A tryptophan on a strand of the target, a transcription regulator, marks one edge of the binding site. Beside it lies a hydrophobic patch of phenylalanine, methionine and leucine, ringed by charged side chains.

The target sequence is: MSALGEQKRYSEMTKQELQQEIAELTEKARKAERMGMVNEYAVYERKIAMAKAYLLDPNDFQPGEIYEIEGDPGEYFKVRYLKGVFAWGYRLKGNGEEEALPISLLCKPNR

The starting binder, a helical miniprotein of 83 residues, is: PVERLERLLDEMPDALANLEVDDRQALIREYTQAFEDEARRVEREYGGDPEIMAQLDELQRAFSASVRWFQKFVEDMLAARAQ

All structures here are modeled, and every outcome is a prediction drawn from them, not a measurement. Each design is compared with the reference, the best binder so far, and its mutations are kept only if it becomes the new reference.

## Design 1: positions 20 and 73

The binder changes E to D at position 20, a loop site grazing target Q7, and F to I at position 73, where helix 3 rests against target R46 and K47. The design scores below the reference. D20 makes no steady contact and I73 keeps only R46, so shorter reach may be the cost, although neither mutation is tested alone.

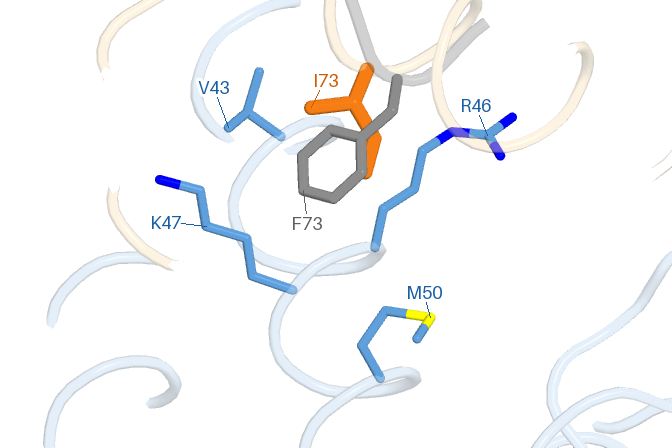
F to I at position 73, with the old side chain gray, the new one orange, and target V43, R46, K47 and M50 blue. Here and below, any dashes link polar atoms that lie close in one sampled model; the description keeps to bonds found in a majority of the models.

## Design 2: positions 73 and 77

F to W at position 73 enlarges the ring lying on target R46 and K47, while M to V at position 77 shortens the side chain on target V43. The score is about level with the reference. W73 adds target M50 and V77 retains V43, but the extra contact brings no predicted net gain.

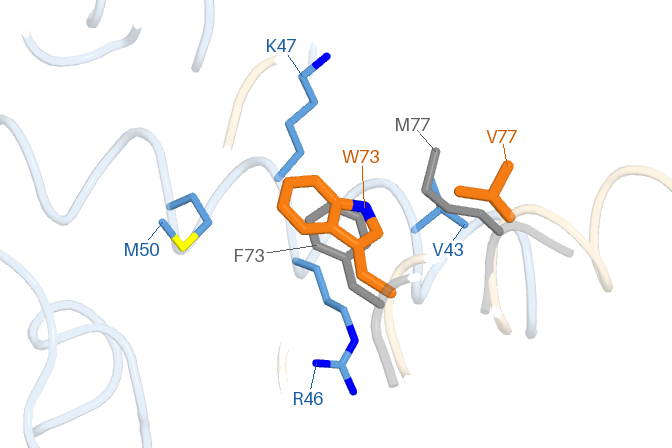
F to W at position 73 and M to V at position 77, beside target V43, R46, K47 and M50.

## Design 3: positions 13 and 18

P to E at position 13 alters a helix 1 contact with target F86. N to Q at position 18 lengthens a loop residue that touches target Q7 and Y10 and hydrogen bonds to the K8 backbone. The predicted effect is strongly negative. Q18 keeps that bond, while E13 lies against target F86 and W88. Stripping water from a carboxylate beside these rings is a plausible penalty.

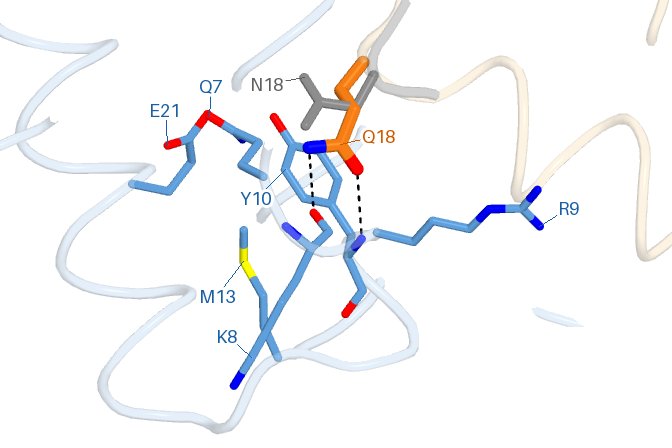
N to Q at position 18, near target Q7, K8, R9 and Y10.

## Design 4: positions 9 and 79

This design combines L to I at position 9, on helix 1 against target W88, with A to V at position 79, on helix 3 against target N39. The pair is predicted to destabilize the complex. V79 still meets N39, but I9 loses W88, suggesting that leucine's shape suits the ring better.

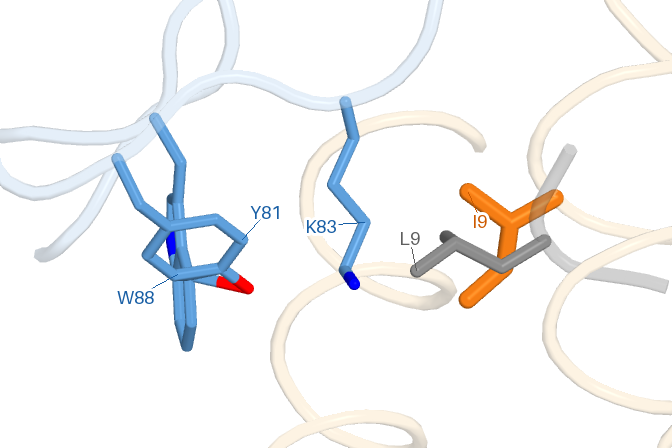
L to I at position 9, with target Y81, K83 and W88.

## Design 5: position 6

E to D at position 6 shortens a helix 1 residue with no steady target partner. The predicted effect is neutral. D6 forms a salt bridge with target K83 as binder D10 loses its own, so one ion pair apparently replaces another.

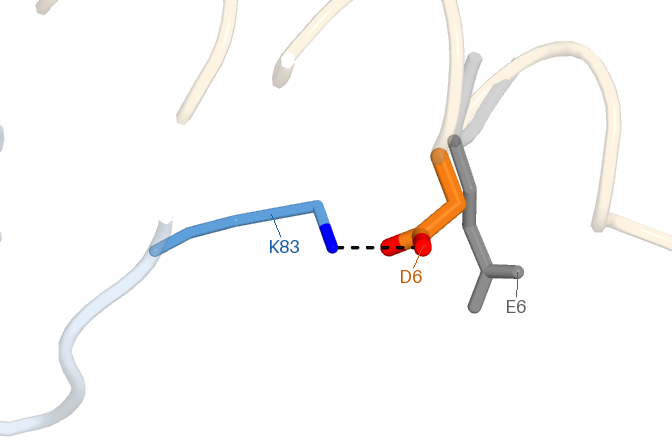
E to D at position 6, beside target K83.

## Design 6: positions 18 and 73

N to G at position 18 removes the side chain meeting target Q7, K8 and Y10, and F to I at position 73 replaces the ring on target R46 and K47. The result scores below the reference. G18 only brushes Q7, I73 lacks K47, and binder D14 loses its salt bridge to target R9. Any of these losses could contribute.

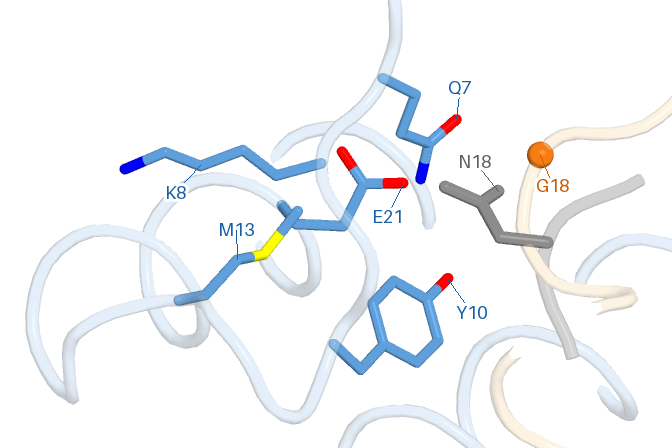
N to G at position 18, near target Q7, K8 and Y10.

## Design 7: positions 61 and 65

On helix 3, R to H at position 61 changes a residue skimming target E98, and A to E at position 65 changes one nestled against target E98 and E99. The design scores far below the reference. H61 hydrogen bonds to E98, but E65 leaves both glutamates for target W88, probably because it is too large and shares their charge.

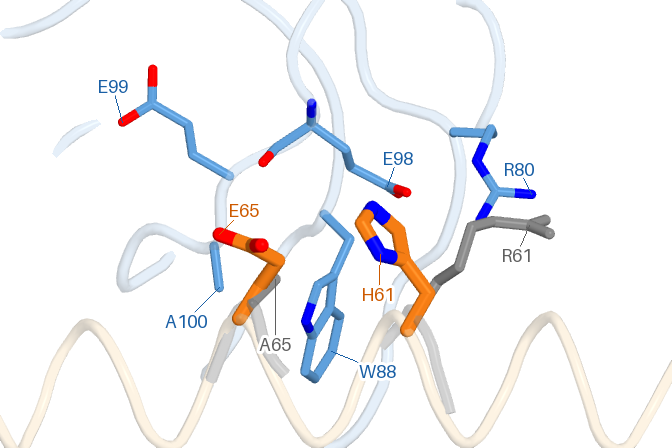
A to E at position 65 and R to H at position 61, with target R80, W88, E98 and E99.

## Design 8: positions 66 and 73

S to A at position 66, in light contact with target W88 and A100, accompanies F to L at position 73, against target R46 and K47. Together they are predicted to stabilize the complex, and this becomes the reference. A66 keeps its light contacts, L73 meets target V43 and R46, and binder K72 also settles against R46. Leucine may fit this target helix better, and alanine generally favors helices, so either could help.

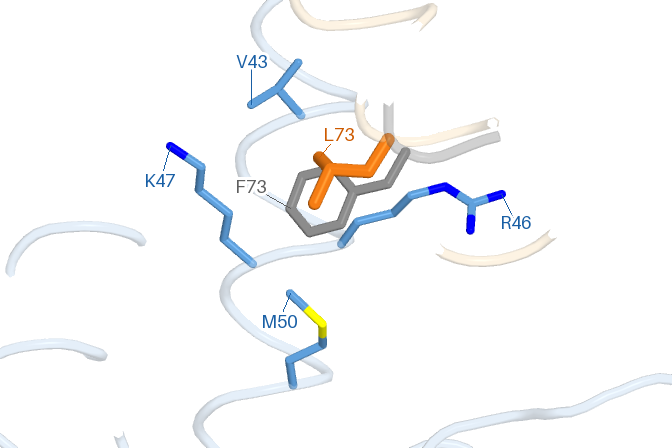
F to L at position 73, facing target V43, R46, K47 and M50.

## Design 9: positions 18 and 80

N to K at position 18 puts a charge beside target Q7, K8 and Y10. A to Y at position 80 enlarges a helix 3 residue touching target N39 and E40. The predicted effect is strongly negative. K18 loses Q7, Y80 loses E40, and binder D14 gives up its bonds to target R9 and Y54. Lysine may be unwelcome near the basic K8 and R9, or tyrosine too bulky.

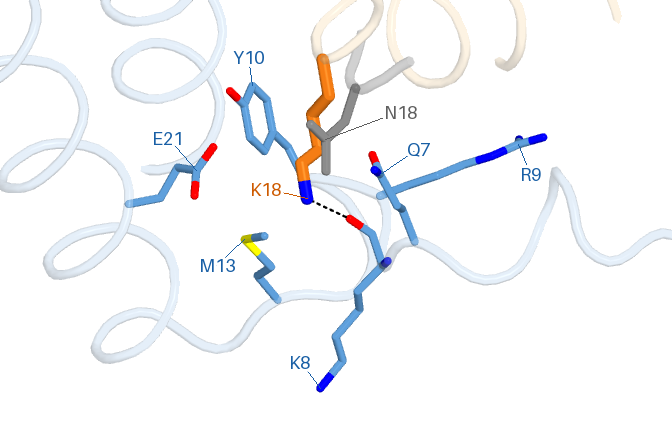
N to K at position 18, near target Q7, K8, R9 and Y10.

## Design 10: positions 14 and 77

D to A at position 14 removes a helix 1 carboxylate that pairs with target R9 and hydrogen bonds to S11 and Y54. M to L at position 77 varies the contact with target V43. The complex is predicted to be greatly destabilized. L77 keeps V43, whereas A14 cannot make polar side-chain bonds, making that lost network the likelier cause.

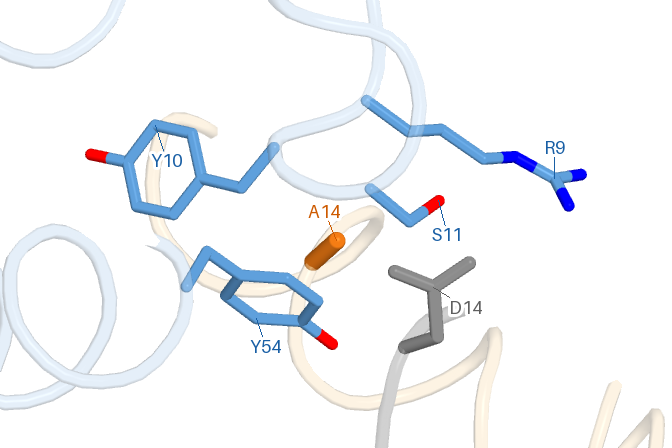
D to A at position 14, with target R9, Y10, S11 and Y54.

## Design 11: positions 65 and 80

Two binder alanines change: A to S at position 65, against target E98 and E99, and A to G at position 80, against target N39 and E40. This scores far below the reference. Both sites retain only glancing contact, and binder W69 loses target L101. The alanines probably supply both a close fit and helix stability.

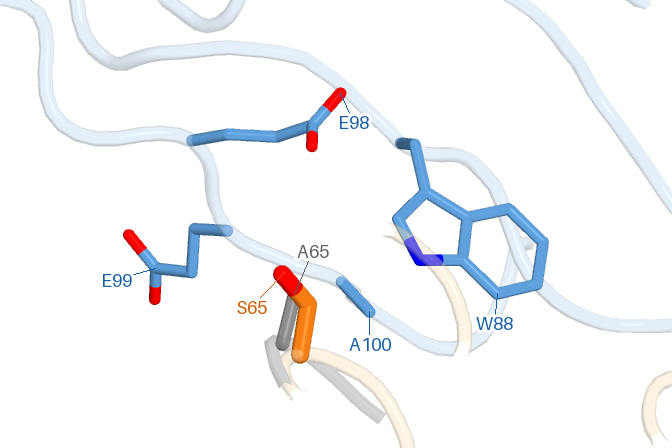
A to S at position 65, beside target W88, E98, E99 and A100.

## Design 12: positions 65 and 72

A to N at position 65, on target E98 and E99, comes with K to E at position 72, on target R46. The predicted effect is negative. N65 hydrogen bonds to the E98 backbone and E72 pairs with R46, but binder R68 loses its hold on target E97 and E98. That loss may outweigh the new bonds.

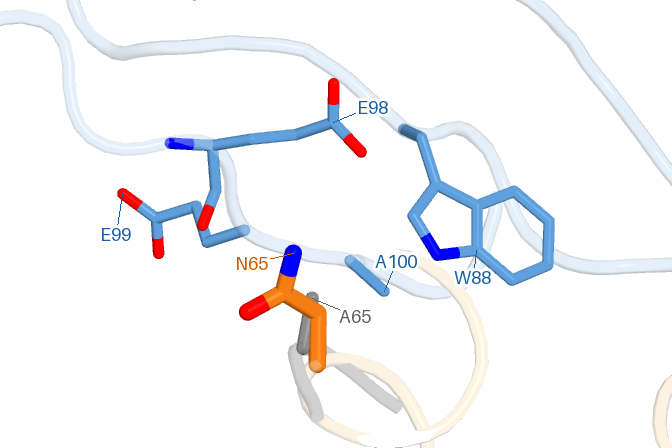
A to N at position 65, beside target W88, E98, E99 and A100.

## Design 13: positions 18 and 62

N to G at position 18 trims the loop beside target Q7, K8 and Y10, and A to G at position 62 removes a helix 3 methyl touching target W88. The design scores above the reference and replaces it. G18 makes little contact, but neighboring A17 gains a backbone hydrogen bond with target Y10 and contact with Y54. G62 keeps its backbone bond to W88, and binder A66 now rests on that ring. The glycines may permit a closer approach, though design 6 shows that G18 does not guarantee a gain.

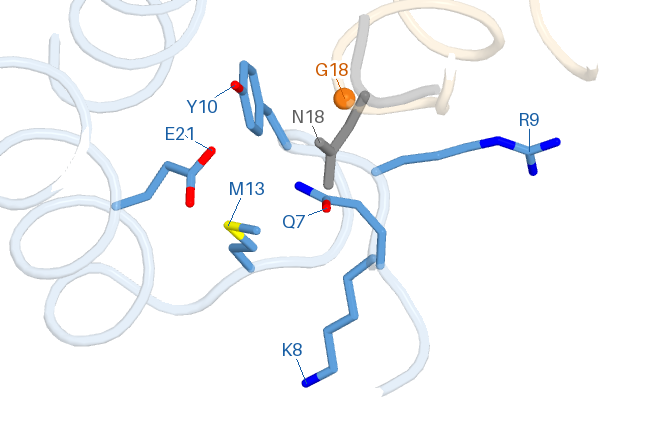
N to G at position 18, alongside target Q7, K8, R9 and Y10.

## Design 14: positions 73 and 83

L to E at position 73 brings charge to the contact with target V43 and R46, and Q to Y at position 83 changes the terminal residue grazing target N39. The score is essentially unchanged. Y83 finds no steady partner. E73 keeps V43 and forms a salt bridge with target K47, perhaps compensating for the lost R46 contact.

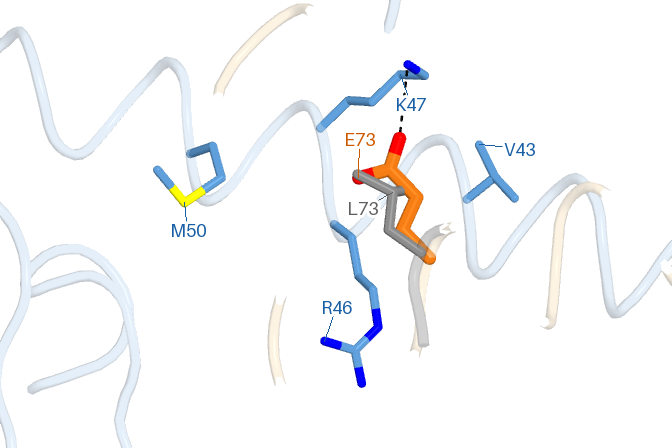
L to E at position 73, facing target V43, R46, K47 and M50.

## Design 15: positions 10 and 65

D to A at position 10 replaces the salt-bridge partner of target K83, while A to P at position 65 alters the contact with target E98 and E99. The mutations are predicted to destabilize the complex. A10 loses K83, though binder E6 takes over the bridge. P65 keeps both contacts, but proline lacks a backbone amide hydrogen and may strain helix 3.

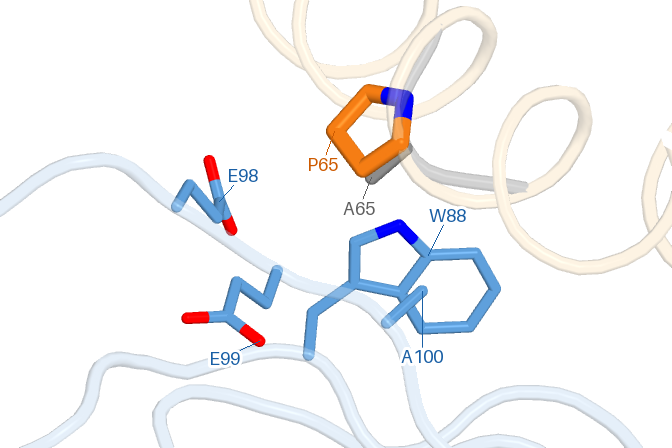
A to P at position 65, with target W88, E98, E99 and A100.

## Design 16: position 76

D to L at position 76 changes a helix 3 residue whose only steady partner in the reference is target A42. The predicted effect is positive, giving a new reference. L76 still lies on A42, whose methyl group probably suits a nonpolar neighbor better than a carboxylate. Farther away, binder P13 gains contact with target W88, and binder D22 hydrogen bonds to target Q7.

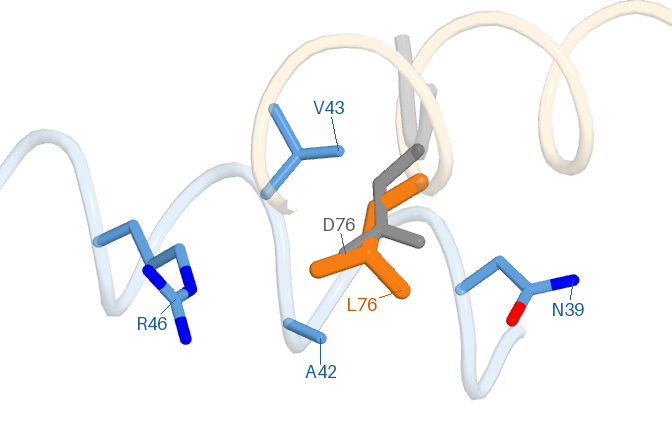
D to L at position 76, near target N39, A42, V43 and R46.

## Design 17: position 17

A to M at position 17 enlarges a loop residue that touches target M50 and Y54 and bonds to the Y10 backbone. It scores below the reference. M17 reaches target Y10, K47 and M50 but loses Y54 and the backbone bond, while binder D14 loses its bonds to R9 and Y54. The added bulk seems to displace the loop.

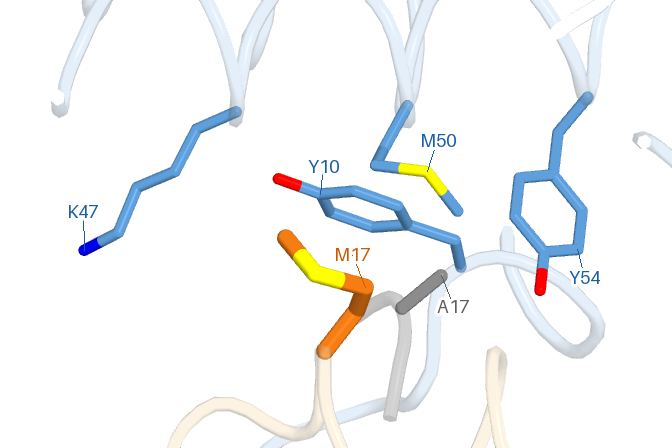
A to M at position 17, among target Y10, K47, M50 and Y54.

## Design 18: positions 18 and 83

G to M at position 18 adds a side chain where the loop skims target K8, R9 and Y10. Q to S at position 83 shortens the residue grazing target N39. The predicted effect is strongly negative. S83 has no steady contact. M18 meets target Q7, R9, Y10 and M13, yet binder A17 loses Y54 and its backbone bond to Y10, again suggesting that bulk unseats the loop.

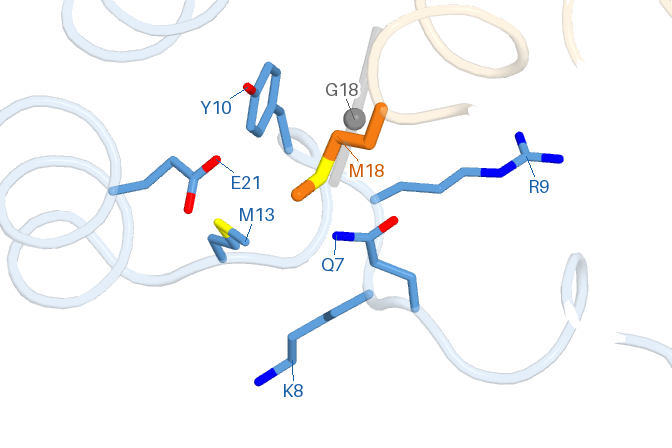
G to M at position 18, near target Q7, R9, Y10 and M13.

## What the target favors

The best binder is design 16, which scores far above the start. It carries S to A at position 66, F to L at position 73, N to G at position 18, A to G at position 62 and D to L at position 76.

Its sequence is: PVERLERLLDEMPDALAGLEVDDRQALIREYTQAFEDEARRVEREYGGDPEIMAQLDELQRGFSAAVRWFQKLVELMLAARAQ

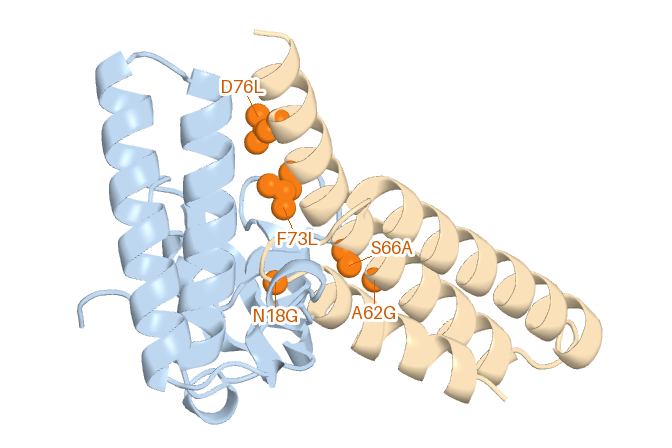
The final complex, with the target pale blue, the binder pale orange and the side chains that differ from the start as orange spheres.

In this confidently modeled interface, binder W69 and F70 cover the patch around target M50 and F86, although no mutation tests them. The predictions favor nonpolar residues around this core: L9 and P13 against target W88, and L76 against target A42. Position 73 suits leucine but appears tolerant, even of glutamate.

They also favor small residues where the chains come close: A17 and G18 beside target Y10, G62 and A66 beside W88, A65 against E98 and E99, and A80 against N39 and E40. The main polar anchors appear to be binder D14, bonded to target R9, S11 and Y54, and binder R68, paired with target E97, along with an acidic partner for target K83.

The predictions disfavor bulk at positions 17 and 18, charge at position 13, isoleucine at positions 9 and 73, loss of D14, and every tested replacement of A65. Most of these preferences are inferred from paired mutations; among them, only the gain from L76 and the cost of M17 are seen in isolation.